Interviewer: What is the starting design, and how does it sit on its target, a type II toxin-antitoxin system death-on-curing family toxin from Paenibacillus?

The target is: MYIQLTPRQIMEIHDAELAESNGLAGIREPGYLDFISEKPFSVVFGEEQYPGLFYKAAVLMEGLITSHCFYDANKRTGVLVTYVFLGLNGFELDADPEELFNVAILVATKKIGIQALAAWLEKNSYKNG

The starting minibinder is: MSKKERRKKRRKRLEKEYKKAKKKYKKAKKELEEEGDMSDNLPSPAGWRYLLAHGFLILLKIALAR

Structure prediction before any mutation:
């Protein structure tokens, strides 16, 4: 089974990144963070809704970037949380910084679908030994 | 060696790695501050190195908690 990040772990990542950017601190919608953290592992009638590590990673990244659950740093938080999630599950996201930034923009503007994002994450992630 | 002894050795090794990762993170953070690129935009090499060092430190912190 894949390791899931808790709402507390996601909040800690966000707070750490926000401290470096002097952005507006805090969470706008606390319930959204709980929902987003659990969504990739959703099971309905015994069936996983997002089967596969990279599908789960894409759902997590999209949820964090688009939900506006934080007042600030949602894109950076989404990227960093996704990096940590994949790393805990044996893969290192290693992408060209400009490409990663462009993908984050596509996610934020809803111009990339979940399946395409999952494929991109898989293409740019390498198994850790 | 017992299972408990193996777990203690693993934790000790992870604590060593965490201290190393924390030093790397602090160095990367200083380099980013010196370049002045702390925006929500991550295209710079210093920004990317900081993000990766930060991510690795977080991974080790979580592994230690398990």
């Amino acid at each position: 089974m894949y390791i899931q990040l808790t709402p507390r772990q996601i909040m800690e990542i966000h707070d750490a990144e926000l401290a470096e950017s002097n952005g507006l601190a805090g969470i706008r919608e606390p319930g959204y963070l709980d929902f987003i953290s659990e969504k990739p592992f959703s099971v309905v009638f015994g069936e996983e809704q997002y089967p596969g590590l990279f599908y789960k990673a894409a759902v997590l990244m999209e949820g964090l970037i688009t939900s506006h659950c934080f007042y600030d740093a949602n894109k950076r938080t989404g990227v960093l949380v996704t990096y940590v999630f994949l790393g805990l599950n044996g893969f290192e996201l290693d992408a060209d910084p400009e490409e990663l930034f462009n993908v984050a923009i596509l996610v934020a503007t809803k111009k990339i679908g979940i399946q395409a994002l999952a494929a991109w994450l898989e293409k740019n992630s390498y198994k850790n030994g | 060696m017992s299972k408990k002894e193996r777990r203690k050795k693993r934790r000790k090794r992870l604590e060593k790695e965490y201290k190393k990762a924390k030093k790397k993170y602090k160095k990367a953070k200083k380099e980013l501050e010196e370049e002045g690129d702390m925006s929500d935009n991550l295209p710079s090499p210093a920004g990317w190195r900081y993000l990766l060092a930060h991510g690795f430190l977080i991974l080790l912190k979580i592994a230690l908690a398990r």

Designer: Its second helix lays W48, L51, L52, I58, L59 and I62 along a largely nonpolar surface that includes target L80, Y83, V84 and L88. A binder loop meets target K75 and R76, and binder K29, in the first helix, forms a salt bridge with target E20. All structures and effects here are computed, with nothing measured in a lab.

Interviewer: The first trial mutates the binder from Y to D at position 50. What happens?

Designer: Y50, in the second helix, grazes target E17 and E20. The predicted effect is neutral. The aspartate cannot be placed reliably, so contacts offer no explanation.

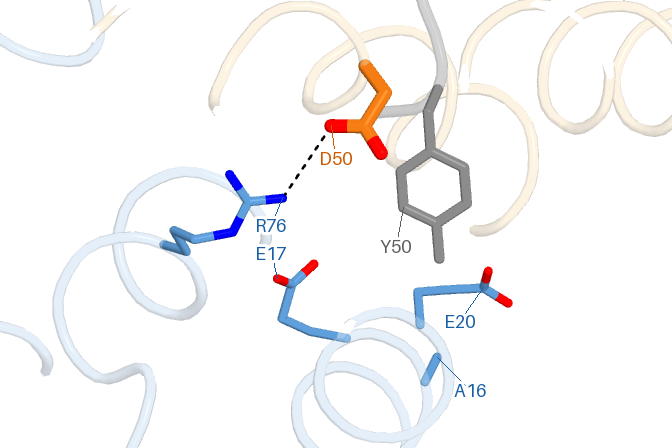
Y to D at position 50 near target E17 and E20, with the old side chain gray, the new one orange and target residues blue. Throughout, dashed lines are the polar contacts of just the one model drawn; the text counts only contacts that most of the models share.

Interviewer: What about I to L at position 58?

Designer: I58 rests against target I13 and V84, and the effect comes out neutral. Leucine keeps target I13 and trades V84 for A16, probably an even nonpolar exchange.

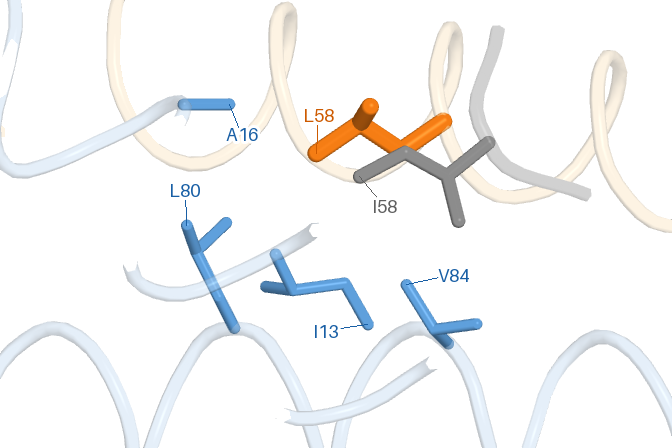
I to L at position 58, with target I13, A16 and V84.

Interviewer: And L to Q at position 42 with I to F at position 58?

Designer: L42, in the loop, leans on target R76, while I58 meets target I13 and V84. Together they are predicted to be neutral. Glutamine skims target F101, and phenylalanine covers target E12, I13 and A16. Position 58 seems to accept several hydrophobic shapes.

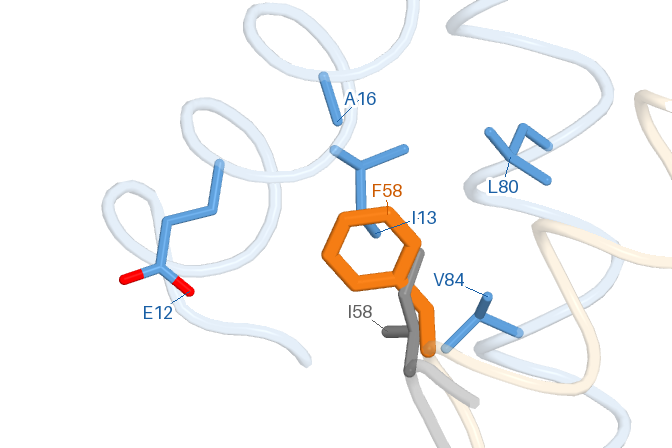
I to F at position 58, with target E12, I13 and A16.

Interviewer: How do Y to F at position 25 and I to F at position 62 fare?

Designer: Y25, in the first helix, brushes target E20, and I62 touches target L88. The predicted effect is positive, and both enter the running best. F25 settles against target E20, while F62 reaches target L5, Q9, I13 and V84. The larger ring may fill that mostly nonpolar patch better, though neither mutation is tested alone.

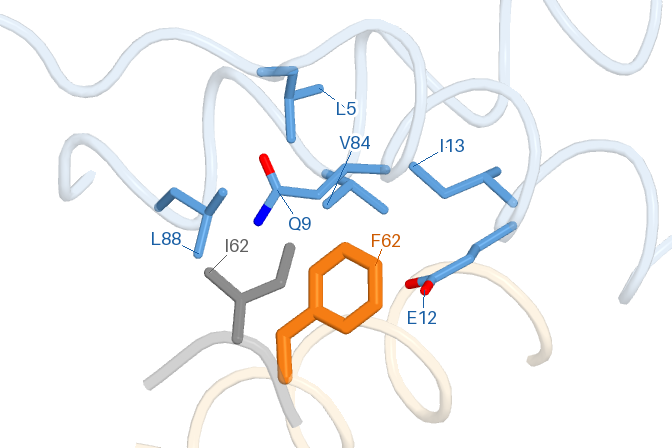
I to F at position 62, with target L5, Q9, I13 and V84.

Interviewer: What does H to W at position 54 do?

Designer: H54, midway along the second helix, contacts target A16, E17 and E20 and hydrogen bonds to E17. Here the predicted effect is negative. Tryptophan's placement is uncertain, but it may be too bulky for this spot.

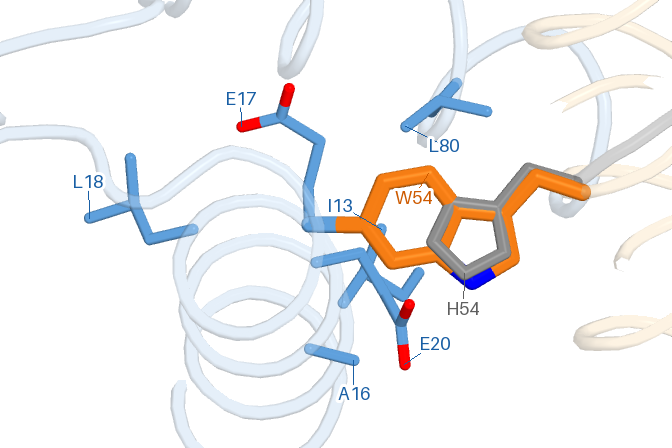
H to W at position 54, with target A16, E17 and E20.

Interviewer: What about M to D at position 38 with W to F at position 48?

Designer: M38, in the loop, touches target S21, and W48 spans target V79, P97, L100, F101 and A104. The pair has a negative predicted effect. Aspartate finds no lasting partner, and phenylalanine loses target V79 and A104. An acid near the target's glutamates might be unfavorable, but the two mutations cannot be separated.

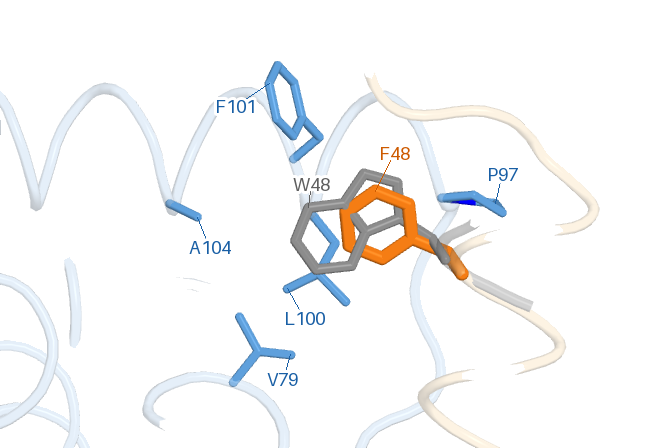
W to F at position 48, with target P97, L100 and F101.

Interviewer: And R to E at position 66?

Designer: R66, at the binder's tail, only brushes target I3 and L88. Reversing its charge is neutral in the prediction. Glutamate makes no stable contact, suggesting this end contributes little.

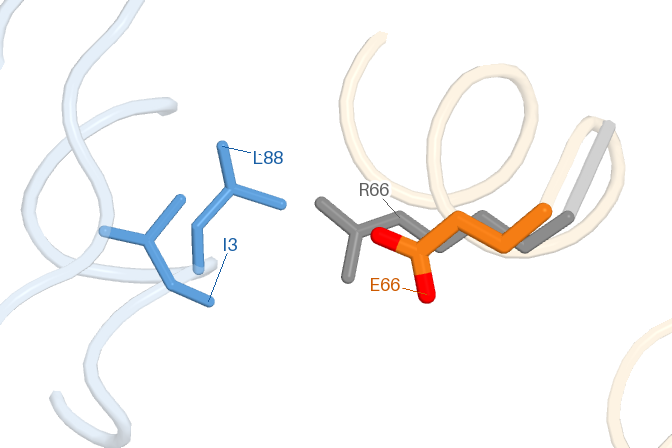
R to E at position 66, with target I3 and L88.

Interviewer: How does L to M at position 42 fare?

Designer: L42 lies against target R76. The predicted effect is again neutral. Methionine just grazes target F101, so leucine's contact appears dispensable.

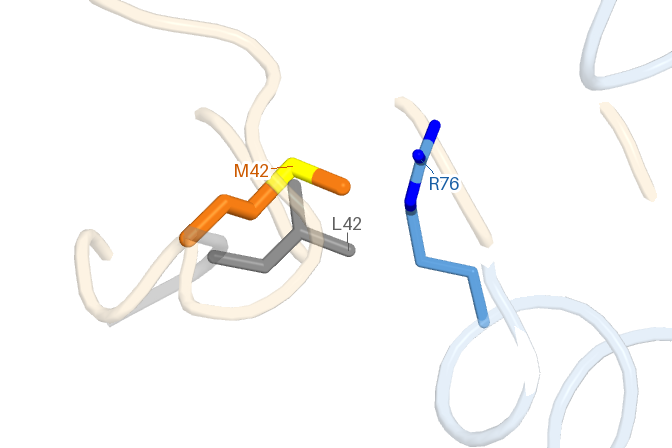
L to M at position 42, with target R76.

Interviewer: What comes of L to Y at position 42 with G to K at position 55?

Designer: L42 meets target R76, and G55, in the second helix, lightly touches target L80, Y83 and V84. The predicted effect is strongly negative. Neither new residue can be positioned with confidence. Since position 42 tolerates other mutations, I suspect the lysine, which would push a long, charged chain into a tight nonpolar space.

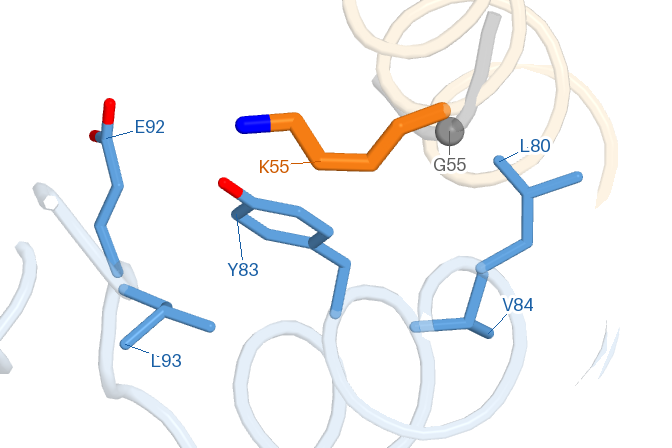
G to K at position 55, with target L80, Y83 and V84.

Interviewer: And L to Y at position 59?

Designer: L59 sits over target G87 and L88. This mutation has a positive predicted effect and joins the running best. Tyrosine keeps both contacts and adds target V84, while binder K61 gains a salt bridge with target E12. A broad ring plausibly covers the surface around the target's glycine better.

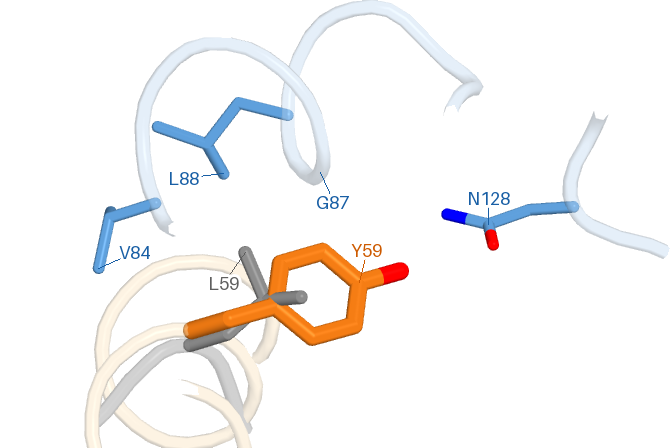
L to Y at position 59, with target V84, G87 and L88.

Interviewer: What about W to G at position 48?

Designer: W48 still covers target V79, P97, L100, F101 and A104. The predicted effect is positive, so glycine is carried forward. It hardly reaches target P97 and L100, but binder R49 now meets target P97, binder H54 meets target L80, and binder I58 meets target A16. Some contacts go, including binder K61's salt bridge. Removing the bulk may let the helix settle differently, though contacts alone don't explain the gain.

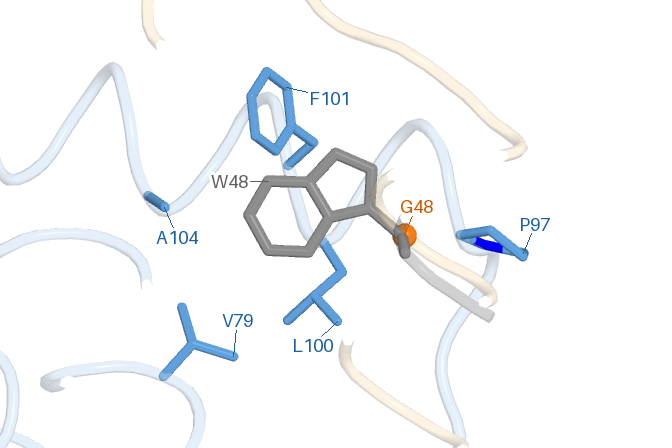
W to G at position 48, with target V79, P97, L100 and F101.

Interviewer: What does F to W at position 56 do?

Designer: F56, in the second helix, lies against target Y83. The effect is predicted to be neutral. Tryptophan keeps that contact and reaches target E92, but extra ring surface probably offers an acid little.

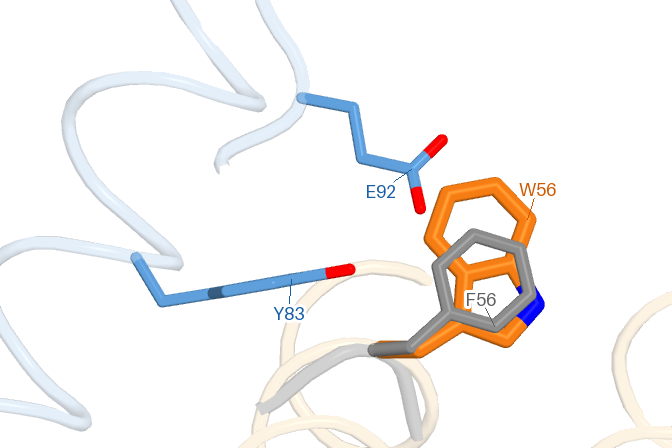
F to W at position 56, with target Y83 and E92.

Interviewer: And D to T at position 40 with G to Y at position 55?

Designer: D40, in the loop, touches target K75 and forms a salt bridge with R76, close to the target's like-charged D72. G55 skims target L80, Y83 and V84. This trial has a large negative predicted effect. Threonine holds no steady contact, tyrosine presses on target V79, L80 and Y83, and binder K29 loses contacts with target E20. The ring may wedge the helix away, although the lost salt bridge could also matter.

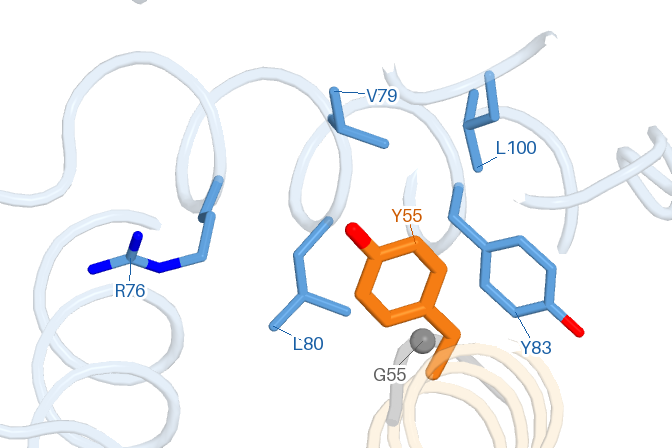
G to Y at position 55, with target V79, L80 and Y83.

Interviewer: How do P to D at position 43 and L to F at position 52 fare?

Designer: P43, in the loop, touches target N102, and L52 contacts target Y83 and L100. The predicted effect is neutral. Aspartate meets target F101, and phenylalanine adds target L93 and A95. Contacts lost at binder K29 and R49 may offset those gains.

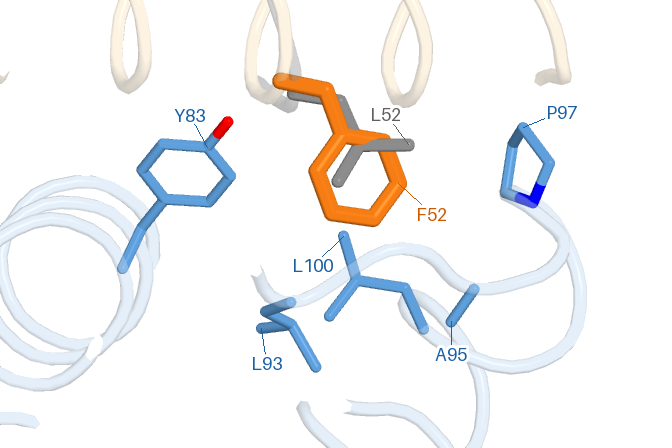
L to F at position 52, with target Y83, L93, A95 and L100.

Interviewer: What about P to K at position 43, again with L to F at position 52?

Designer: P43 starts against target N102, and L52 against target Y83 and L100. This pairing is also neutral. Lysine meets target E98 and F101, and phenylalanine again adds target L93 and A95. Opposite charges fare alike, so position 43 seems permissive.

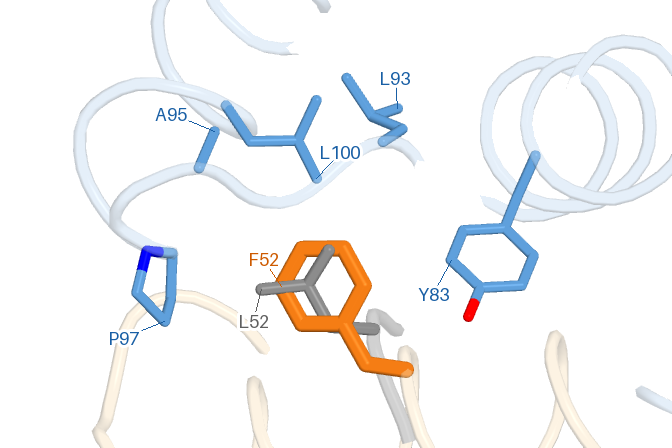
L to F at position 52, beside target Y83, L93, A95 and L100.

Interviewer: And D to N at position 40?

Designer: D40 contacts target K75 and pairs with target R76, near target D72. Removing the charge has a neutral predicted effect. Asparagine makes a backbone hydrogen bond with target R76, and less repulsion from target D72 may compensate for the lost salt bridge.

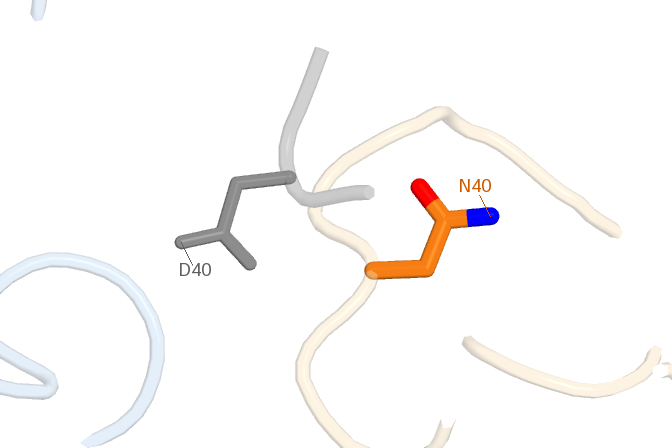
D to N at position 40, with the old binder laid onto the new pose and no target residue close enough to draw.

Interviewer: What comes of F to Y at position 25 with G to A at position 55?

Designer: F25 rests on target E20, and G55 lies just beside target L80, Y83 and V84. The prediction is a negative effect. Tyrosine adds a hydrogen bond to target E20, and alanine contacts target L80 and Y83. Even a methyl group may crowd position 55, consistent with the larger setbacks alongside lysine and tyrosine, but the return to Y25 could contribute.

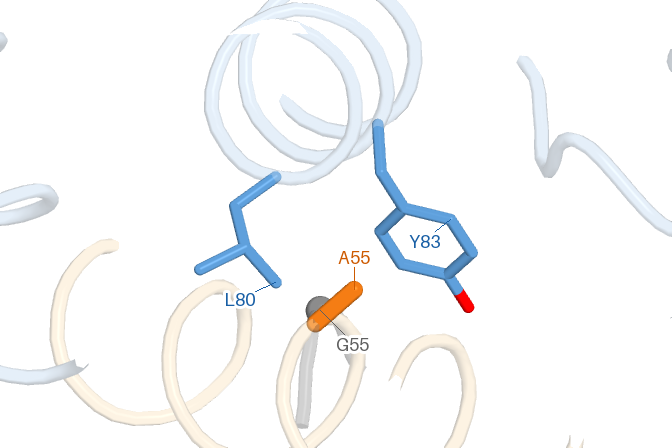
G to A at position 55, with target L80 and Y83.

Interviewer: What about G to M at position 47 with F to R at position 56?

Designer: G47, early in the second helix, has no stable target contact, and F56 touches target Y83. The predicted effect is positive, and both join the running best. Methionine reaches target R76 and F101, while arginine keeps target Y83 and forms a salt bridge with E92. Added packing, charge pairing or both could be responsible.

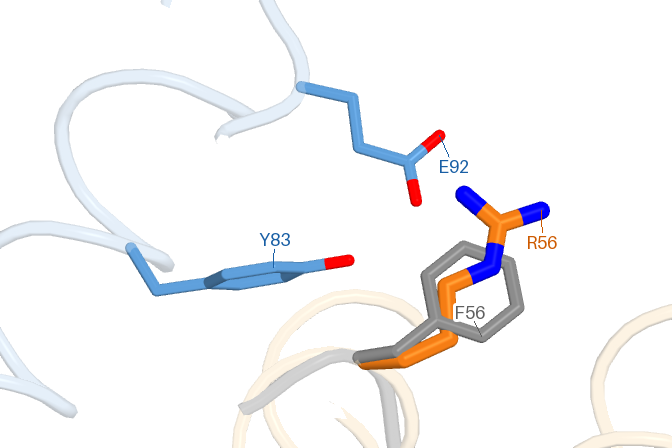
F to R at position 56, with target Y83 and E92.

Interviewer: And P to G at position 43 with H to L at position 54?

Designer: P43 now touches target I105. H54 contacts target E17, E20 and L80, with a hydrogen bond to E17. The effect comes out neutral. Glycine makes only glancing contacts, and leucine keeps histidine's neighbors without the hydrogen bond, suggesting that fit matters more than that bond.

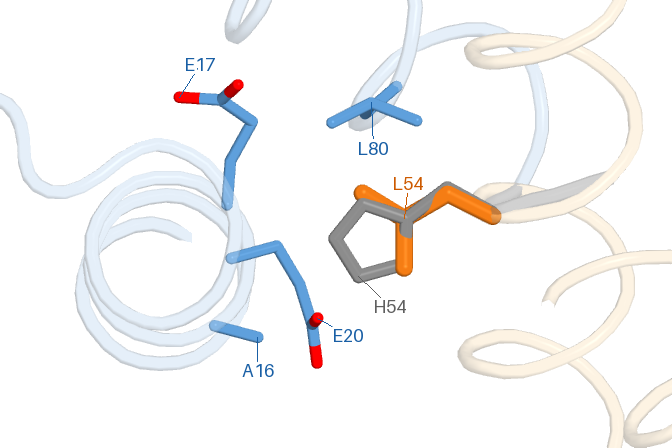
H to L at position 54, with target E17, E20 and L80.

Interviewer: Which design is best overall?

Designer: It carries Y to F at position 25, G to M at position 47, W to G at position 48, F to R at position 56, L to Y at position 59 and I to F at position 62. Against the start, the predicted effect is strongly positive, and the interface is modelled with confidence.

Its sequence is: MSKKERRKKRRKRLEKEYKKAKKKFKKAKKELEEEGDMSDNLPSPAMGRYLLAHGRLIYLKFALAR

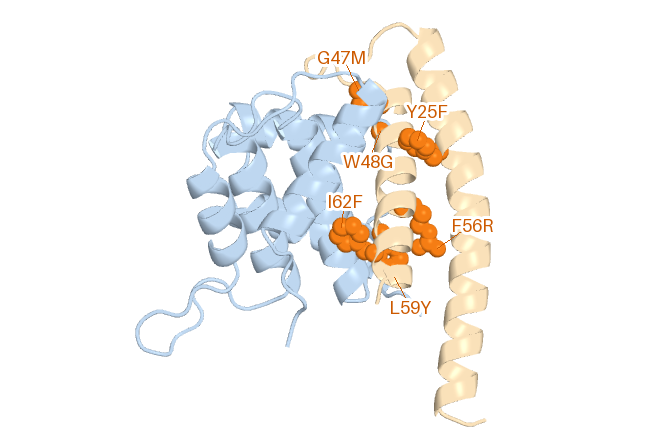
The whole final complex, with the target pale blue, the binder pale orange and side chains that differ from the start as orange spheres.

Interviewer: So what does this target want from a binder?

Designer: The predictions favor a close-fitting helix with hydrophobic L51, L52 and I58 over the surface around target L80 and Y83, and aromatic Y59 and F62 near target L88. At the edges, they favor flexible M47 against target R76 and F101 together with positively charged R56 by target E92. Binder F25, K29, Y50 and H54 cover target E17 and E20, while aspartate or asparagine at binder position 40 engages target R76.

They also favor glycine at binder positions 48 and 55. Avoid tryptophan at 48 or 54, and probably any side chain at 55, although every mutation there comes paired with another. Binder positions 42, 43 and 66 appear more forgiving.